# A minibinder on the strand edge of an Aspergillus protein

The binder covers a patch of the target made of exposed strand, a loop rich in glutamate, and one face of a short helix. The target is a xylose isomerase-like TIM barrel domain-containing protein from Aspergillus, possibly just one domain of it. The binder is a 74-residue miniprotein.

Target sequence: MLPASCSPPISTDDGFIEESHRAGGPNLCGFPSVFCGTISVEECPMEDIWTIATKWDIKIITFYMGNFKPRFELSKEPTPTLRLRAPNKSKTHWLEAAREIYQRLCEDGLHIAVEILDESYDFLSNI

Starting binder sequence: MKASIEITFKSDDPEKQKRLFKRAERMWKELIKKAKKVDEELKGTGEMKILKAEADDDDGIIPITVVANDKALN

At the start, the binder's first strand pairs through its backbone with target I39, I61, F63 and M65. Its first helix lies across target W50, E47, M46 and the loop from V41 to P45.

All structures and outcomes here are computed by a model, and none is measured in an assay. Each step mutates the template, meaning the best design so far, and is judged against it. Mutations are always in the binder.

## The helix at W50 and the strand at T38

Step 1 is Q17W, and the variant's predicted grip on the target is far looser than before. Binder Q17, near the start of the helix, rests against target W50 and forms a hydrogen bond with it. With tryptophan there, the model cannot place the binder reliably, so there are no new contacts to read. A bulky ring is plausibly a poor substitute for a slim polar amide.

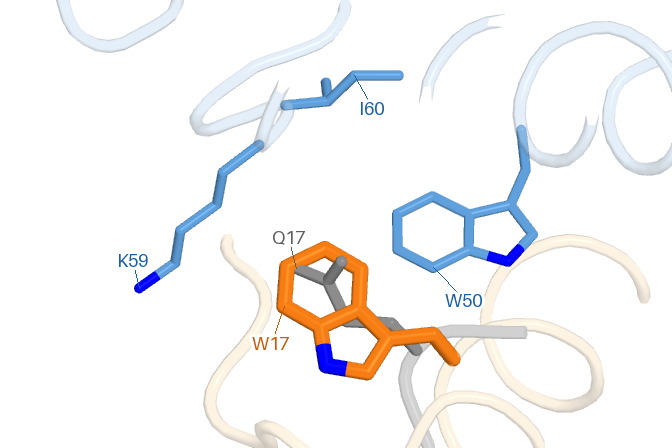
Q17W beside target W50, K59 and I60, with the old side chain in gray, the new one in orange and target residues in blue. Throughout, dashed lines are the polar contacts of just the one model drawn; only those that persist from model to model count as bonds in the text.

Step 2 is K2E. Compared with the template, this binder shows a gain in predicted affinity. K2, at the start of the strand, lies against target I39 and S40, whereas E2 touches T38 and I39 and hydrogen-bonds to T38. Elsewhere, binder K18 gains a salt bridge to target E47, and binder Q17 reaches the backbone of target I60. The gain could come from the new hydrogen bond, from removing the lysine, or from these wider adjustments. K2E joins the template.

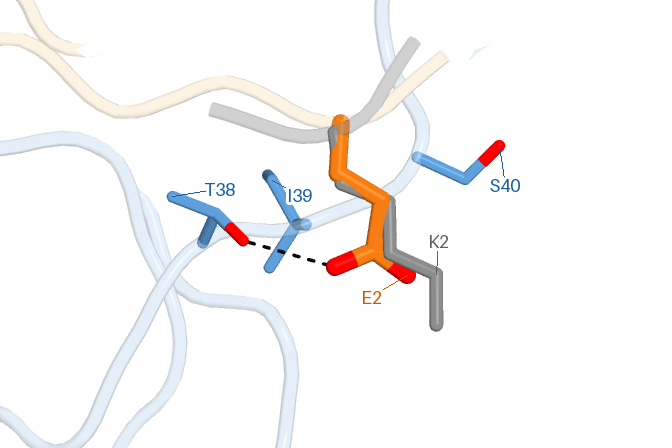
K2E beside target T38, I39 and S40.

## The hydrophobic patch around M46

Step 3 makes I7R, D12E and K18E together, and the predicted outcome for binding is a steep decline. In the template, I7 pairs with the backbone of target F63 and leans on its ring. K18 bridges to target E47 and touches W50, while D12, in a loop, has no lasting contact. The variant yields no trustworthy complex. Arginine may put charge into a greasy site, and E18 may repel target E47, but this step cannot apportion the blame.

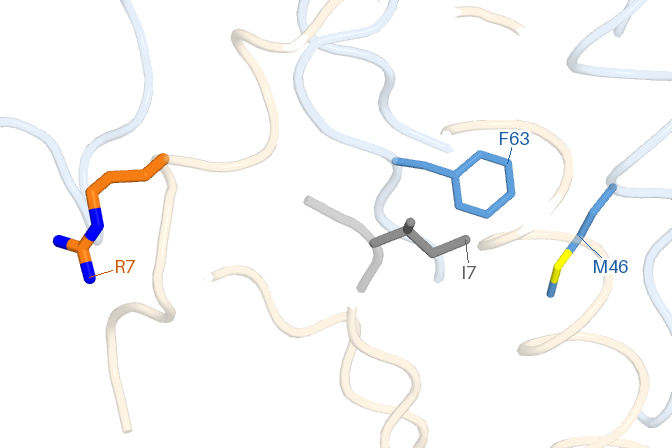
I7R near target M46 and F63, with the variant laid onto the earlier design's pose.

Step 4 flags A24F as probably a far looser binder than the template. A24, in the helix, only grazes target M46, and the phenylalanine variant has no dependable placement. A lightly touching alanine can look like a gap to fill, but there is probably too little room here for a ring.

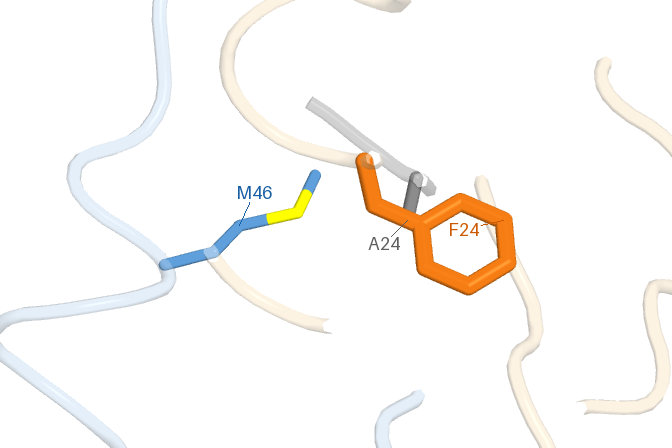
A24F beside target M46.

In step 5, W28I, the modelled interaction with the target suffers badly. W28 spreads from the helix over target V41, E42, M46 and M65, and hydrogen-bonds to the backbone of E42. With isoleucine, the model finds no convincing arrangement. The short, branched side chain has neither a flat face nor a hydrogen-bond donor, which suggests that hydrophobicity alone is insufficient here.

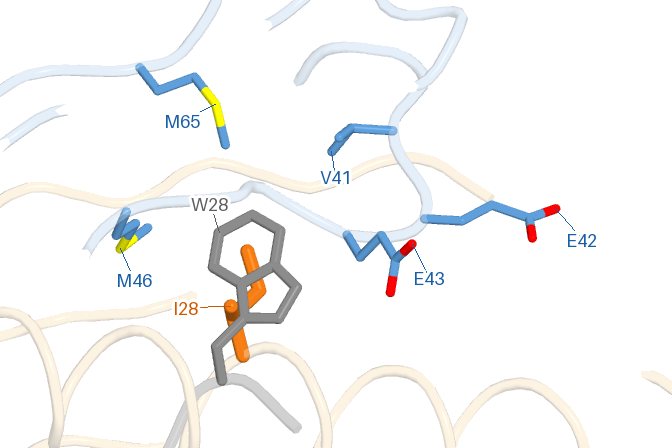
W28I among target V41, E42, E43, M46 and M65.

## Along the paired strand and back to W50

Step 6 is A3F, and the variant's computed grip is much looser than before. A3 pairs with the backbone of target I39. F3 keeps that pairing and adds contact with target V41, but hydrogen bonds disappear farther away: binder F9 to target I61, Q17 to target I60, and E25 to target M46. The ring may gain its local contact by nudging the rest of the binder out of place.

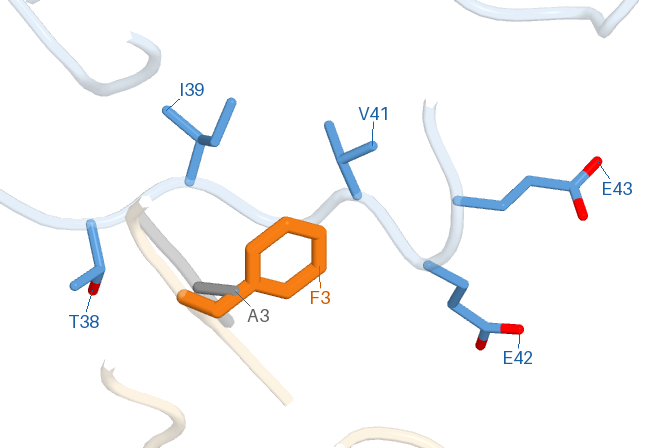
A3F near target T38, I39, V41, E42 and E43.

Step 7 is I5E, which shows a large loss of predicted affinity relative to the template. I5 pairs with the backbone of target M65 and nestles against M46 and M65. The glutamate variant cannot be positioned with confidence. Burying a carboxylate between methionines would strip away its water without supplying a charged partner, a likely reason for the loss.

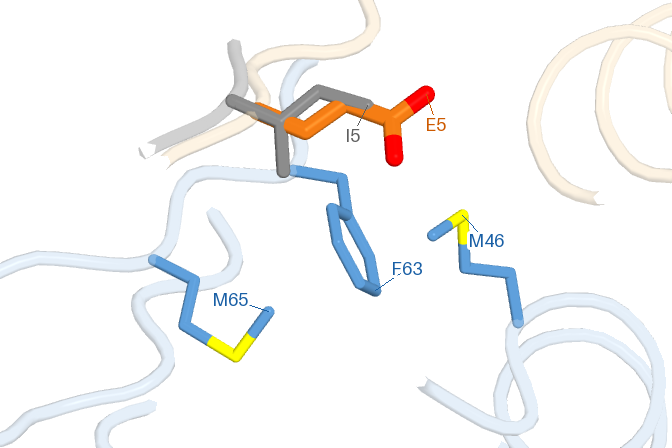
I5E near target M46, F63 and M65.

Step 8 changes the binder by Q17L, and the predicted result is a sharp decline in binding. In this template, Q17 hydrogen-bonds to target W50 and to the backbone of I60. Leucine can do neither and hardly reaches W50. The salt bridge from binder K18 to target E47 also goes. Since leucine is close to glutamine in size, this step and step 1 together suggest that the polar amide matters.

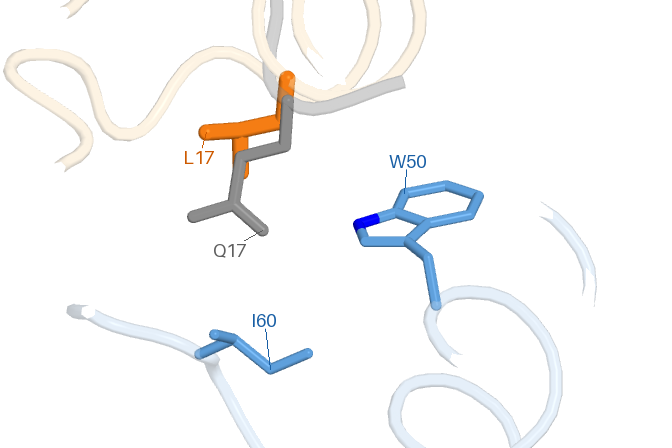
Q17L beside target W50 and I60.

Step 9 flags E6R as probably a far tighter binder than the template. E6, on the strand, touches only target Y64, while R6 lies across both T62 and Y64. Arginine's long chain and flat guanidinium group suit an aromatic surface, and its charge may suit a target bearing many acidic residues. Binder W28 also gains contact with target E43 and C44, though it loses its hydrogen bond to E42. E6R is carried forward.

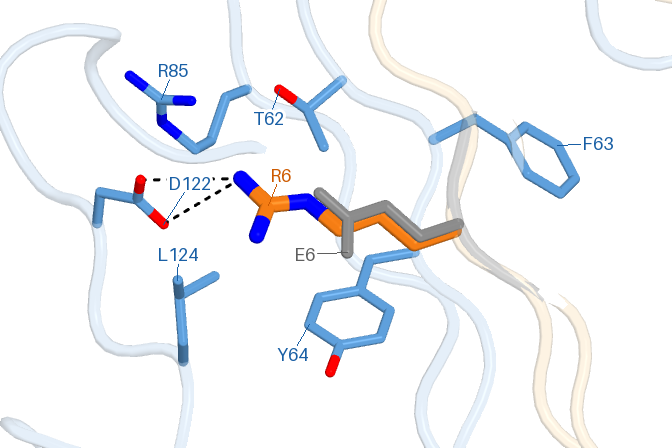
E6R with target T62, F63, Y64, R85, D122 and L124.

## The loop from T38 to P45

In step 10, E2G, the predicted interaction is essentially unaffected. E2 hydrogen-bonds to target T38 and touches I39, whereas glycine merely brushes them. Binder M1 also loses its contacts with target V41 and E42. The T38 hydrogen bond thus seems dispensable, and the gain in step 2 may owe more to losing lysine than to adding glutamate. The template keeps E2.

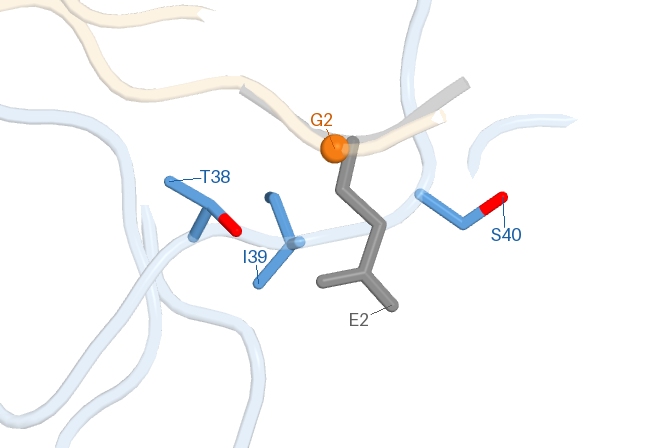
E2G beside target T38, I39 and S40.

Step 11 is W28H, and the variant's modelled grip is about as tight as before. W28 covers target V41 through C44, along with M46. H28 keeps most of this footprint and hydrogen-bonds to the backbone of V41, while binder K29 gains a salt bridge to target E43. Unlike isoleucine, histidine shares tryptophan's flat ring and NH donor, which may be what this site needs. The template retains W28.

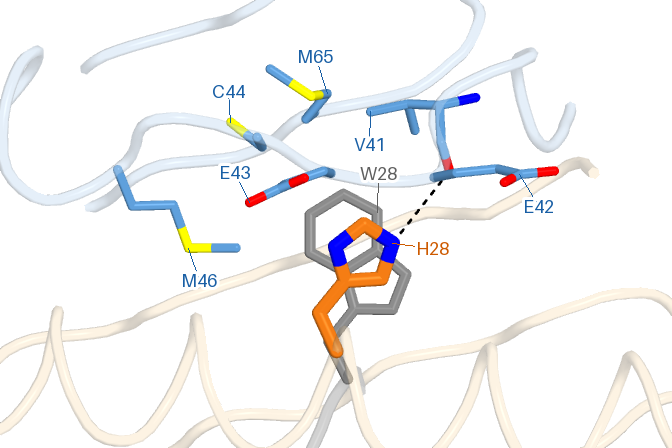
W28H among target V41, E42, E43, C44, M46 and M65.

Step 12 combines E2K, S4H and W28M. Against the template, this binder shows a large loss of predicted affinity. Beforehand, E2 engages target T38 and I39, S4 sits against target F35 and T38, and W28 covers the loop and M46. Afterwards, no reliable complex emerges. Restoring lysine and removing the ring both run against earlier trends, and histidine may crowd the serine's site, but none of these effects is isolated.

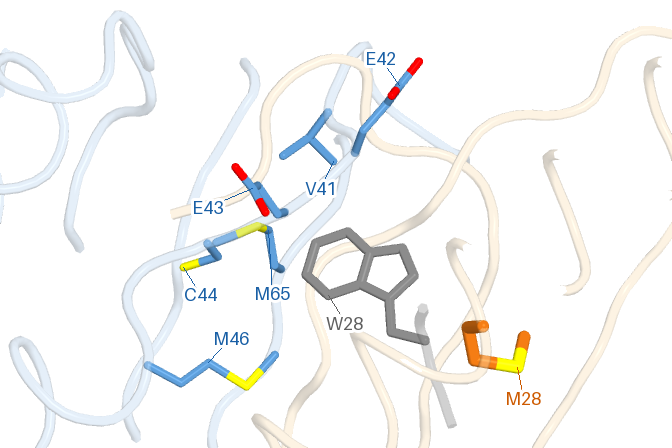
W28M among target V41, E42, E43, C44, M46 and M65, with the variant laid onto the earlier design's pose.

## The strand from I39 to Y64

Step 13 makes the mutation F9N, and the predicted outcome for binding is an improvement. F9, toward the end of the strand, presses against target I60 and I61 and pairs with the backbone of I61. N9 keeps the pairing and hydrogen-bonds to the backbone of I60, a bond that binder Q17 now gives up. Binder F21 gains contact with target I60, and K18 and K22 with target E47. A small amide may satisfy the exposed backbone while letting the helix settle. F9N enters the template.

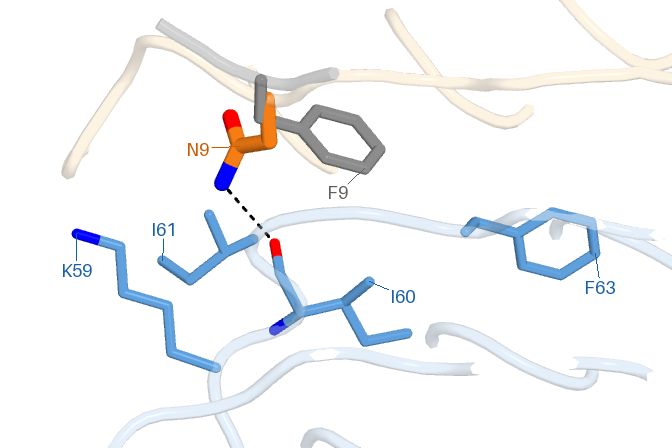
F9N beside target K59, I60, I61 and F63.

Step 14 flags A3L as probably binding far more loosely than the template. L3 keeps alanine's backbone pairing with target I39 but adds no contact of its own, and binder I5 loses its packing against target M65. These modest shifts do not fully explain so large a drop. Taken with A3F, however, the result suggests that position 3 has little room for bulk.

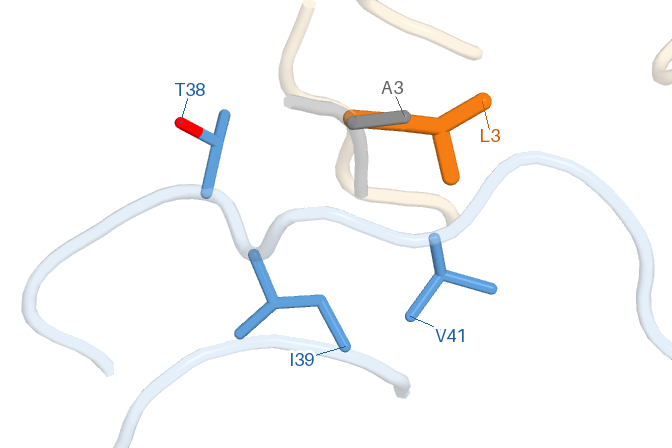
A3L near target T38, I39 and V41.

In step 15, R6E, the computed interaction suffers. In this template, R6 lies on target T62 and Y64 and also hydrogen-bonds to the backbone of I127, the last residue of the target chain. Glutamate keeps only the Y64 contact. Reversing step 9 in a different background supports the inference that arginine's reach or charge is useful here, and R6 stays.

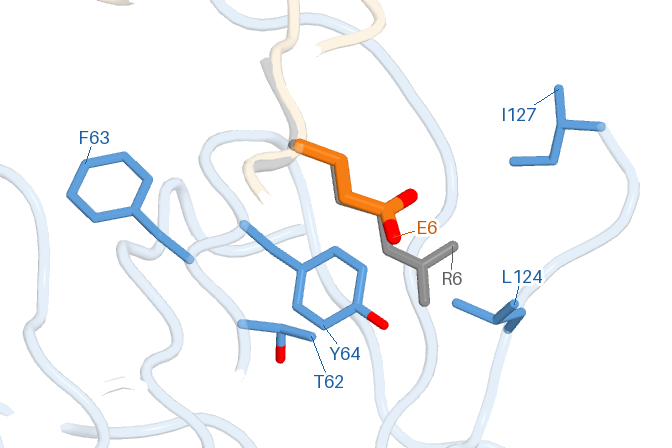
R6E with target T62, F63, Y64, L124 and I127.

## The rim near K59 and W50

Step 16 is S11T, and the variant's predicted grip is about the same as before. Serine and threonine alike only skim target K59 from the loop after the binder's strand. The added methyl group presumably has little to touch, and the template keeps S11.

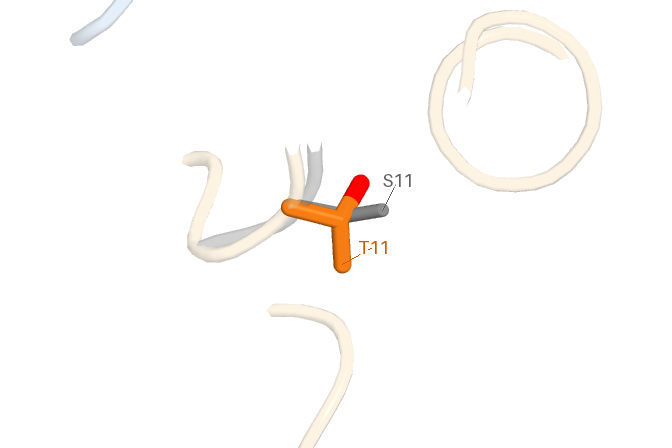
S11T, with no target residue close enough to be drawn.

Step 17 combines P14E, A35G and D70P. Compared with the template, this binder shows a gain in predicted affinity. Position 14, at the start of the helix, touches target W50 as either proline or glutamate. Position 35, later in the helix, and position 70, in a loop, make no persistent target contact before or after. Binder K36 gains packing against target E42. The contacts do not explain the gain well, and no single mutation can take the credit. All three are kept.

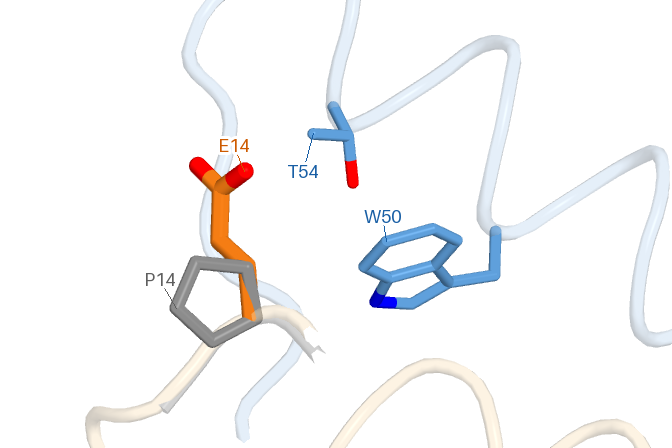
P14E near target W50 and T54.

## The whole interface

The best design overall carries K2E, E6R, F9N, P14E, A35G and D70P. It is predicted to bind far better than the starting design, and its interface is modelled with confidence.

Final binder sequence: MEASIRITNKSDDEEKQKRLFKRAERMWKELIKKGKKVDEELKGTGEMKILKAEADDDDGIIPITVVANPKALN

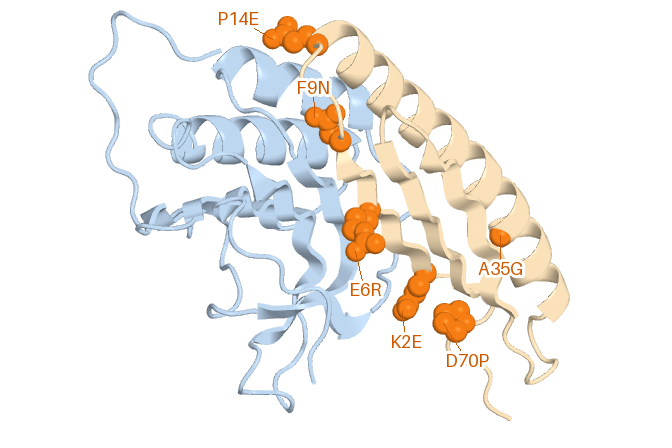
The whole final complex, with the target in pale blue, the binder in pale orange and side chains that differ from the start as orange spheres.

The predictions favor a binder whose strand pairs through positions 3, 5, 7 and 9 with target I39, M65, F63 and I61. Along that strand, they favor a small residue at 3, a hydrophobic one at 5, arginine over glutamate at 6 beside target T62 and Y64, and asparagine over phenylalanine at 9 beside target I60. Position 2 accepts glutamate or glycine, and position 11 serine or threonine.

On the helix, they favor glutamine at 17 against target W50, a small residue at 24 beside target M46, and a flat ring with an NH donor at 28 over the target's V41 loop. Binder F21 rests on the hydrophobic patch and E25 hydrogen-bonds to the backbone of target M46 and E47, although neither is tested by mutation. Binder I7 and K18 are changed only within a group, so their individual importance remains uncertain.

The predictions argue against bulk at 3 or 24, a negative charge at 5, a hydrophobic replacement at 17, and a short branched side chain at 28. For this target, they favor a close fit that preserves the backbone hydrogen bonds over simply adding hydrophobic surface.